# Mutating a nanobody against a thioredoxin family protein

The target is a thioredoxin family protein: MKRKILIITTKNCLGCSIQTKNVQTAIAKSSKNIELEVKDFSELPKRVLAKYKAYDYPFTSYELNDVVKFTSTGSCALAQIQRYIDLYI

The starting binder is a nanobody (VHH), numbered sequentially along its chain: EVQLVESGGGLVQPGGSLTLSCAASGSVDRIFFAAWYRQAPGKKRELVAGIFSYGSEYYMDSVKGRFTISRDNAKNSVYLQMNSLRAEDTAVYYCTALVFYSSSYIMRRYWGQGTLVTVSS

Predicted structure:
């Protein structure tokens, strides 16, 4: 199974730093093999941002076998991210 | 590609001590998180202890005060000091590392092959 989390960020974004750290911690504590990718929105083509509807940052996508299963915006508590990992990927 | 090689497992009496070592080799950019998992026969794999690159440590409740995780960045190595060992600590211990690659902003997990720890009279 291929598990991936994508975080789309913007510059000078405290919530992005919080979300990134919490996702990193959730992945570290999970027994699942999860690849994390963190991209500033300016590093992604506009068509990709439109496909995700990723216009509020941080934007987080939870993906299983290259299919988006769940998305969120803003920073989430560690326990909530752990729940999303358990439920969706 | 990264390889993790565990060592230090063996047979020990209850109350004894062992030190497990895990050496990372290959395309190791930065180890963000390193940890030890264990699995006893017929049981699920469980996280025993972990250490983040920023120094924070995690321990499962049953090993707190008995086990200590540490890392040596110069050797790309991670250690688990196990003291006051009990029969319930018998398991195959697996090293794992989350490696961050700054050129691609990707983080990947790697696993070792495991080392057996047996605590028996």
């Amino acid at each position: 199974m291929k598990r991936k989390i994508l975080i789309i960020t913007t510059k000078n974004c405290l919530g992005c730093s919080i979300q990134t750290k919490n996702v990193q911690t959730a992945i570290a504590k999970s027994s699942k093999n999860i690849e994390l990718e963190v991209k500033d929105f300016s590093e992604l083509p506009k068509r990709v941002l439109a496909k995700y509807k990723a216009y509020d940052y941080p934007f987080t996508s939870y993906e299983l076998n290259d299919v988006v299963k769940f998305t969120s915006t803003g920073s989430c508590a560690l326990a909530q991210i752990q729940r999303y990992i358990d439920l969706y990927i | 590609e990264v390889q993790l090689v565990e060592s230090g497992g063996g047979l020990v009496q209850p109350g004894g001590s062992l030190t497990l070592s895990c050496a990372a080799s290959g395309s190791v950019d930065r180890i963000f998180f390193a940890a030890w998992y264990r699995q006893a026969p017929g049981k699920k794999r469980e996280l025993v202890a972990g250490i983040f690159s920023y120094g924070s440590e995690y321990y499962m409740d049953s090993v707190k005060g008995r086990f200590t995780i540490s890392r040596d960045n110069a050797k790309n190595s991670v250690y688990l000091q196990m003291n006051s060992l009990r029969a319930e600590d018998t398991a195959v211990y697996y090293c794992t590392a989350l490696v961050f690659y700054s050129s691609s902003y990707i983080m990947r997990r790697y696993w070792g092959q495991g080392t057996l720890v047996t605590v028996s009279s």

Every structure and outcome here is a computational prediction, and no binding has been measured.

## Round 1: methionine in place of Phe33

Methionine in place of Phe33, in the binder's CDR1 loop, is expected to hurt. The phenylalanine rests against Ala28 on a target helix, and after the mutation the model cannot place the binder with confidence. Alanine's small side chain leaves room for a broad ring to lie close to the helix, and a flexible methionine may cover that patch less well. The starting design remains the incumbent.

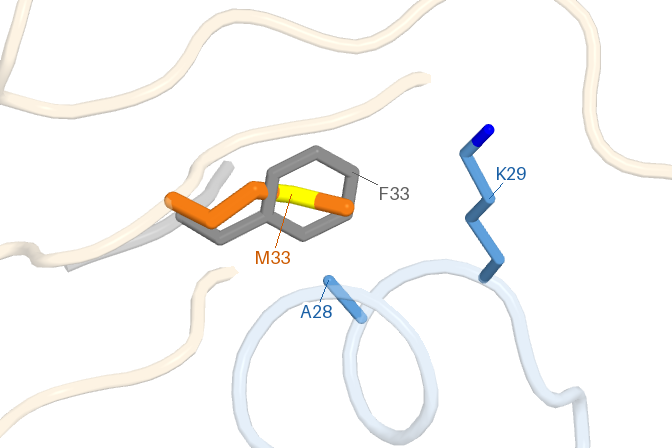
Methionine (orange) in place of the binder's Phe33 (gray), with target residues Ala28 and Lys29 in blue. Each close-up shows one of several predicted models, with close polar atoms joined by dashes; a bond that most other predictions lack is treated as absent in the text.

## Round 2: glycine in place of Arg109

With glycine in place of Arg109 in CDR3, the design is less likely to bind, by the model. The arginine hydrogen-bonds to the target backbone at Ile27, Ala28 and Ser30, where the helix gives way to a loop, and also lies against target Asn33. The variant has no reliable docked position. The end of a helix typically exposes carbonyl oxygens, and glycine has no side chain to offer them, which probably explains the loss.

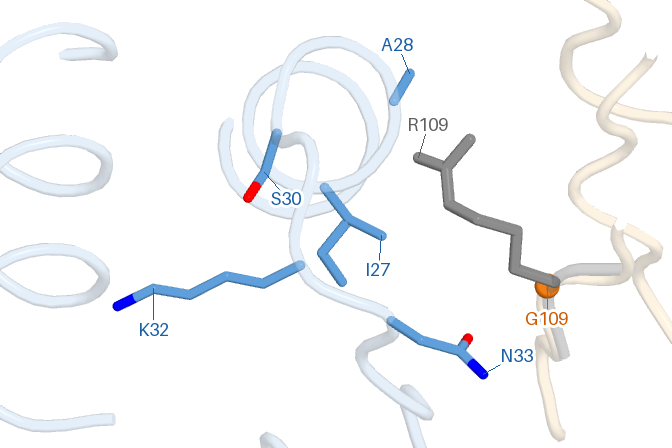
Glycine in place of the binder's Arg109, with target Ile27, Ala28, Ser30 and Asn33.

## Round 3: lysine in place of Arg109

Lysine in place of Arg109 leaves the prediction about the same. It keeps the hydrogen bonds to the backbone of target Ile27, Ala28 and Ser30, though not the contact with Asn33. Elsewhere, binder Tyr37 gains a hydrogen bond to the backbone of target Lys29, binder Leu47 meets that same residue, and binder Trp111 meets target Ser31. Binder Met107 loses touch with target Ile27.

A long, positively charged hydrogen-bond donor seems to be what this site needs, and lysine qualifies. With no clear gain, the incumbent keeps arginine.

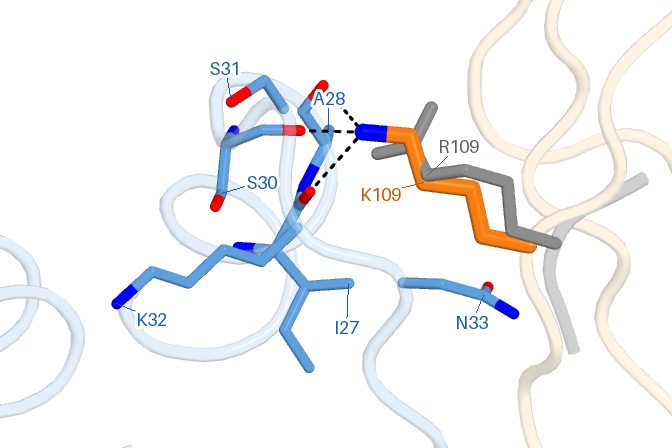
Lysine in place of the binder's Arg109, with target Ile27, Ala28 and Ser30 through Asn33.

## Round 4: glutamate in place of Arg108

Glutamate in place of Arg108, also in CDR3, is disfavored by the calculation. The arginine forms a salt bridge with Glu35 on a target strand, whereas the variant's placement is uncertain. Reversing the charge would turn an attraction into a repulsion, a plausible reason for the result.

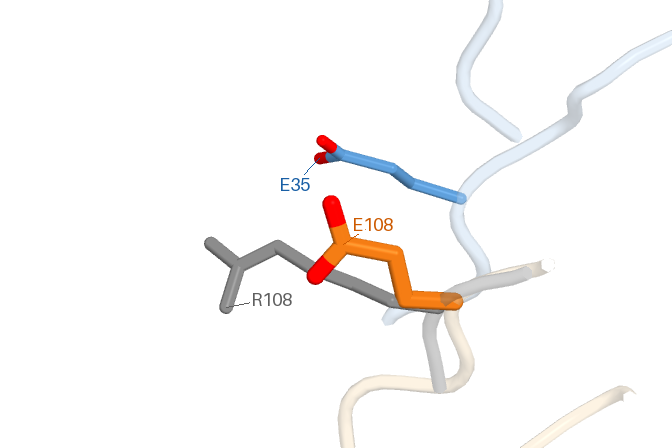
Glutamate in place of the binder's Arg108, with target Glu35.

## Round 5: leucine in place of Phe52

Putting leucine in place of Phe52 in CDR2 is expected to give a weaker binder. The ring covers Thr25 and Ala28 on the target helix, and with leucine the model settles on no convincing complex. Both side chains are hydrophobic, so the reach or flat shape of the ring probably matters too.

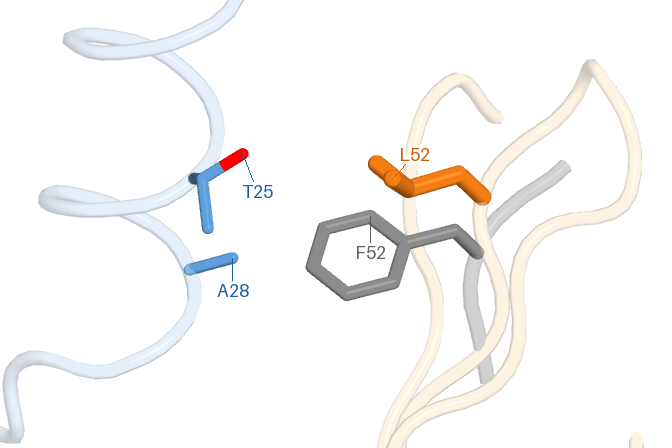
Leucine in place of the binder's Phe52, with target Thr25 and Ala28.

## Round 6: alanine in place of Arg109

Alanine in place of Arg109 makes the design far less likely to bind, by the model. The incumbent's hydrogen bonds to target Ile27, Ala28 and Ser30 give way to an interface too uncertain to describe. A methyl group can neither reach that backbone nor donate to it. Since alanine lacks glycine's unusual flexibility, the result also suggests that round 2 reflects the missing side chain more than a loosened loop.

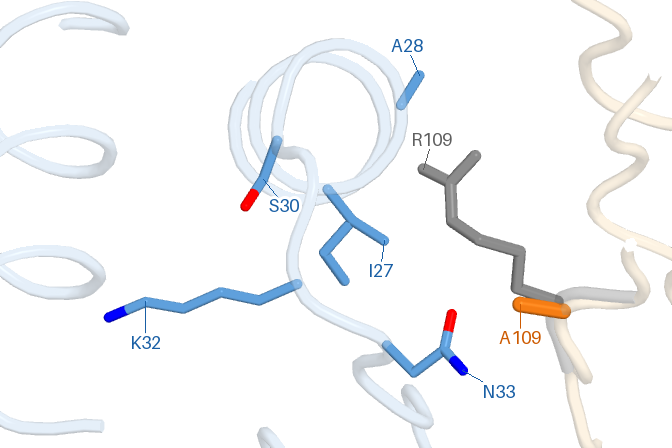
Alanine in place of the binder's Arg109, laid onto the incumbent's pose, with target Ile27, Ala28 and Ser30.

## Round 7: glutamate in place of Arg109

Glutamate in place of Arg109 is expected to hurt badly. Arginine engages the backbone at the end of the target helix, but this variant cannot be docked reliably. Glutamate is polar, yet it accepts hydrogen bonds where a donor appears necessary. Its charge is also likely to be unwelcome near the partially negative carbonyl oxygens.

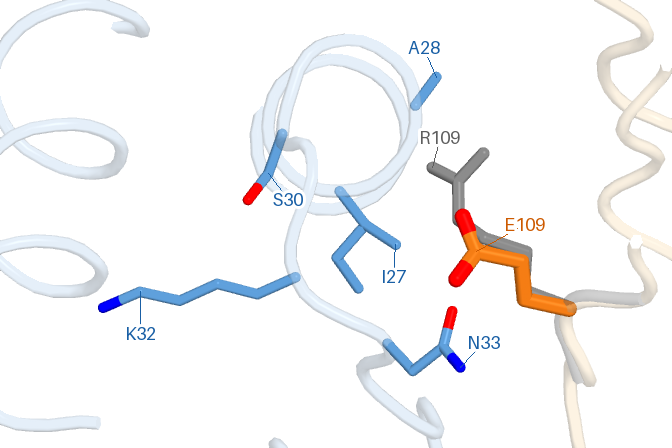
Glutamate in place of the binder's Arg109, overlaid on the incumbent's pose, with target Ile27, Ala28 and Ser30.

## Round 8: serine in place of Tyr105

Serine in place of Tyr105 in CDR3 is favored by the calculation, and this design becomes the incumbent. Before and after, the binder's backbone at this position hydrogen-bonds to the backbone of Val38 on the target strand. The contact is unchanged, so it does not explain the gain. It does show that the backbone pairing can form without the aromatic ring.

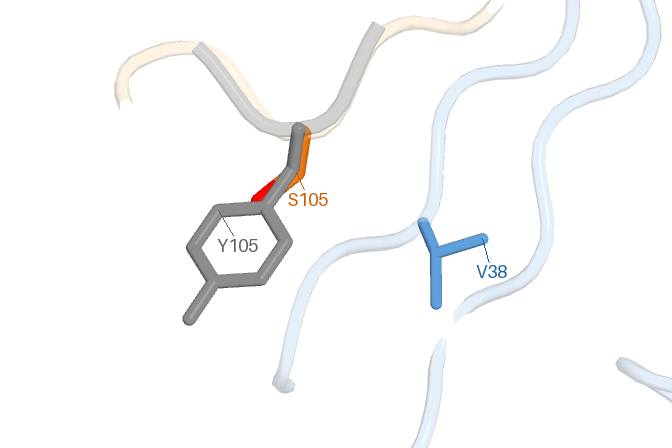
Serine in place of the binder's Tyr105, with target Val38.

## Round 9: aspartate in place of Ser105

With aspartate in place of the newly adopted Ser105, the design is expected to be a weaker binder. The backbone bond to target Val38 survives, but the new carboxylate sits near target Glu43, and binder Ile106 loses its contact with target Glu37. Repulsion between like charges is the likely cause. Even a residue that binds through its backbone has a side chain that must suit its surroundings. Serine stays.

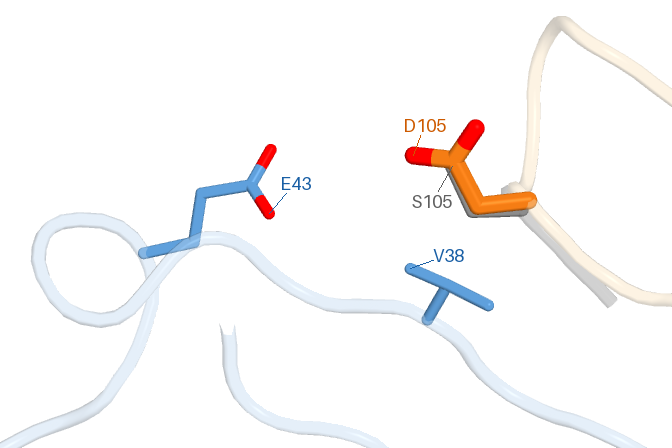
Aspartate in place of the binder's Ser105, with target Val38 and Glu43.

## Round 10: tryptophan in place of Phe100

Tryptophan in place of Phe100 in CDR3 is expected to help a great deal. The phenylalanine makes no consistent contact with the target, while the tryptophan lies against target Val38. Its larger ring system probably spans a gap and buries hydrophobic surface on the strand already held by the binder's backbone. The new incumbent carries both Trp100 and Ser105.

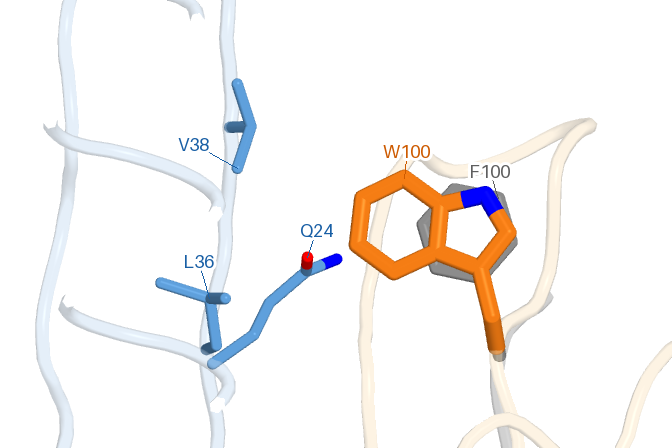
Tryptophan in place of the binder's Phe100, with target Gln24, Leu36 and Val38.

## Round 11: isoleucine in place of Arg109

Isoleucine in place of Arg109 is strongly disfavored by the calculation. In the incumbent, arginine still bonds to the backbone of target Ile27, Ala28 and Ser30, and without it no dependable arrangement emerges. Hydrophobic bulk apparently cannot stand in for a charged donor, even with the binder's Trp100 present.

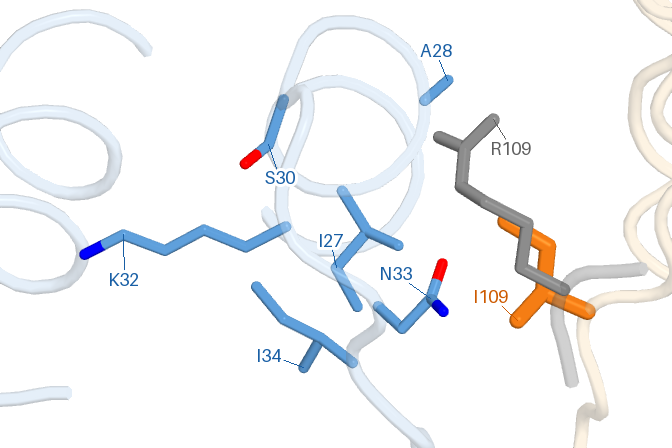
Isoleucine in place of the binder's Arg109, with target Ile27, Ala28, Ser30 and Ile34.

## Round 12: tyrosine in place of Phe32

Tyrosine in place of Phe32 in CDR1 is expected neither to help nor to hurt. Either ring leans on Gln24 of the target helix, so the added hydroxyl seems to be tolerated without contributing much. The incumbent keeps phenylalanine.

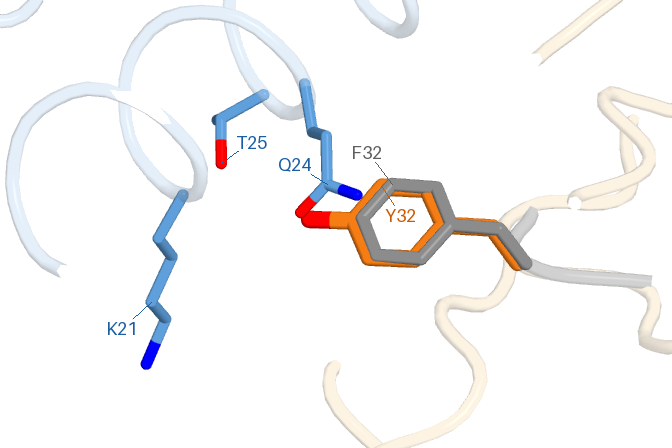
Tyrosine in place of the binder's Phe32, with target Lys21, Gln24 and Thr25.

## Round 13: arginine in place of Ser104

With arginine in place of Ser104 in CDR3, the design is about as likely to bind as the incumbent, by the model. Serine's backbone hydrogen-bonds to target Lys39, whereas arginine only grazes that residue. Binder Tyr54 also loses its contact with target Lys21. These interactions may contribute little, since losing them has no clear cost. The mutation is not kept.

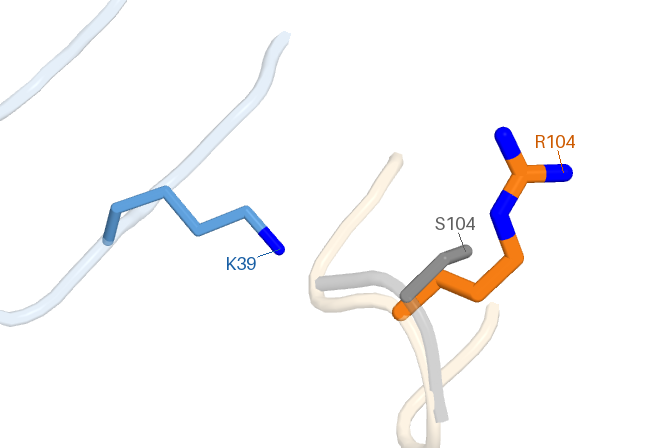
Arginine in place of the binder's Ser104, with target Lys39.

## Round 14: arginine in place of Tyr54

Arginine in place of Tyr54 in CDR2 makes little difference to the calculation. The tyrosine sits against target Lys21, and the arginine finds no lasting partner on the target. As in round 13, the Lys21 contact looks dispensable, a reminder that seeing a contact does not establish its importance. The incumbent is unchanged.

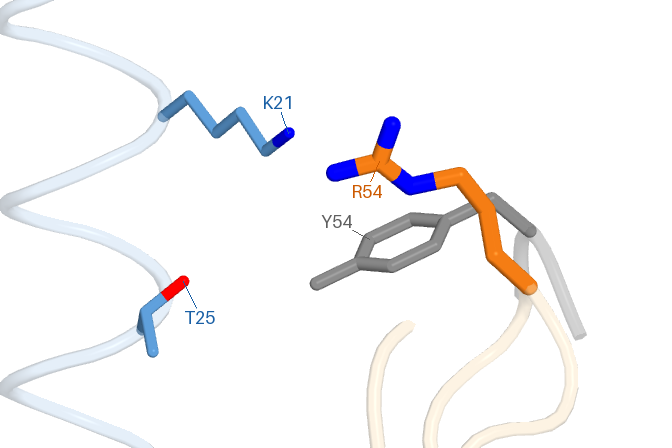
Arginine in place of the binder's Tyr54, with target Lys21 and Thr25.

## Round 15: valine in place of Leu98

Valine in place of Leu98 in CDR3 is expected to give a much weaker binder. Leucine fits against Ile27 and Ala28 on the target helix, while valine loses the first and only brushes the second. Valine is shorter and branches closer to the backbone, so it probably leaves a gap in the hydrophobic contact. A chemically conservative mutation can be costly where the fit depends on length. Leucine stays.

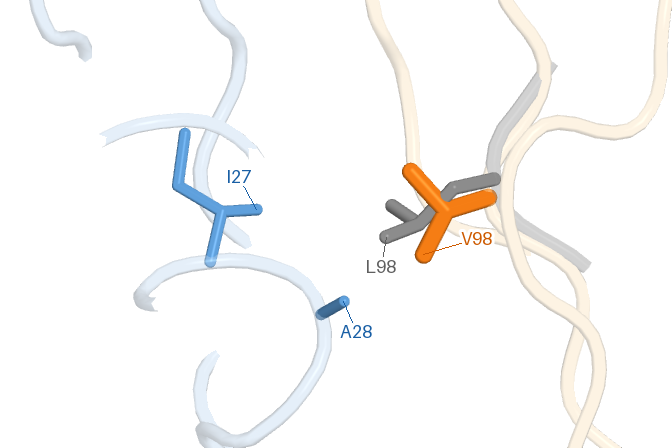
Valine in place of the binder's Leu98, with target Ile27 and Ala28.

## Round 16: lysine in place of Arg108

Lysine in place of Arg108 is neither favored nor disfavored by the calculation. Both side chains lie along target Glu35, but only arginine forms the salt bridge. This refines round 4: the bridge itself seems optional when the positive charge and side-chain contact remain, so glutamate's penalty more likely comes from reversing the charge. The incumbent keeps arginine.

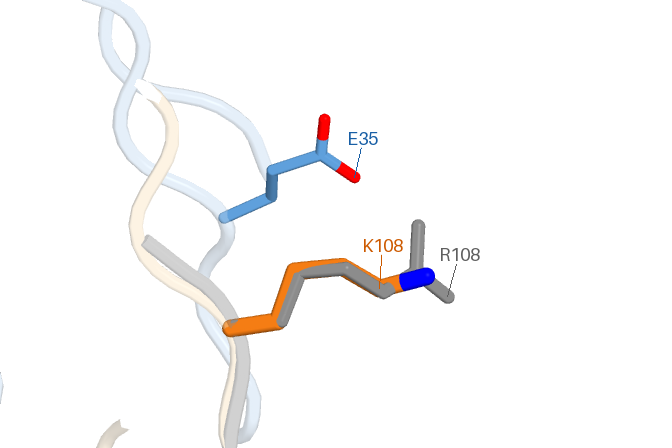
Lysine in place of the binder's Arg108, with target Glu35.

## The final design and what this target wants

The best design overall is the incumbent from round 10, with serine in place of Tyr105 and tryptophan in place of Phe100: EVQLVESGGGLVQPGGSLTLSCAASGSVDRIFFAAWYRQAPGKKRELVAGIFSYGSEYYMDSVKGRFTISRDNAKNSVYLQMNSLRAEDTAVYYCTALVWYSSSSIMRRYWGQGTLVTVSS

By the model, it is far more likely to bind than the starting design, although its interface is predicted with only moderate confidence.

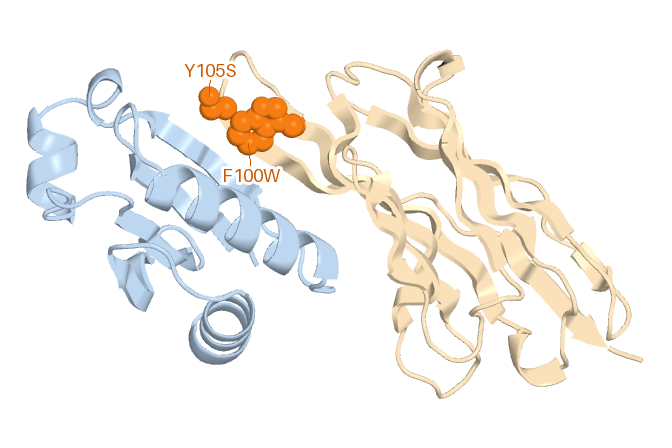
The whole final complex, with the target in pale blue, the binder in pale orange and the binder's Trp100 and Ser105 side chains as orange spheres.

The predictions favor a binder that holds the target's helix, the loop after it and the adjoining strand together. On the helix, they favor close hydrophobic cover around target Ala28, supplied by the rings of binder Phe33 and Phe52 and the full length of Leu98. Methionine, leucine and valine, respectively, are poorer substitutes. Where the helix ends, binder position 109 calls for arginine or lysine to donate hydrogen bonds to the target backbone. Small, hydrophobic and acidic replacements are all disfavored there.

Along the strand, the modelled binder pairs its backbone at Ser105 and Met107 with target Val38 and Leu36. The calculation prefers serine to tyrosine at binder position 105, and strongly prefers a tryptophan at 100 that reaches target Val38. Binder position 108 accepts arginine or lysine. Acidic side chains are best avoided at 105 and 108, where they would face target Glu43 and Glu35.

Binder positions 32, 54 and 104 appear more forgiving, though each has been tested with just one mutation, and none of those brings a predicted gain.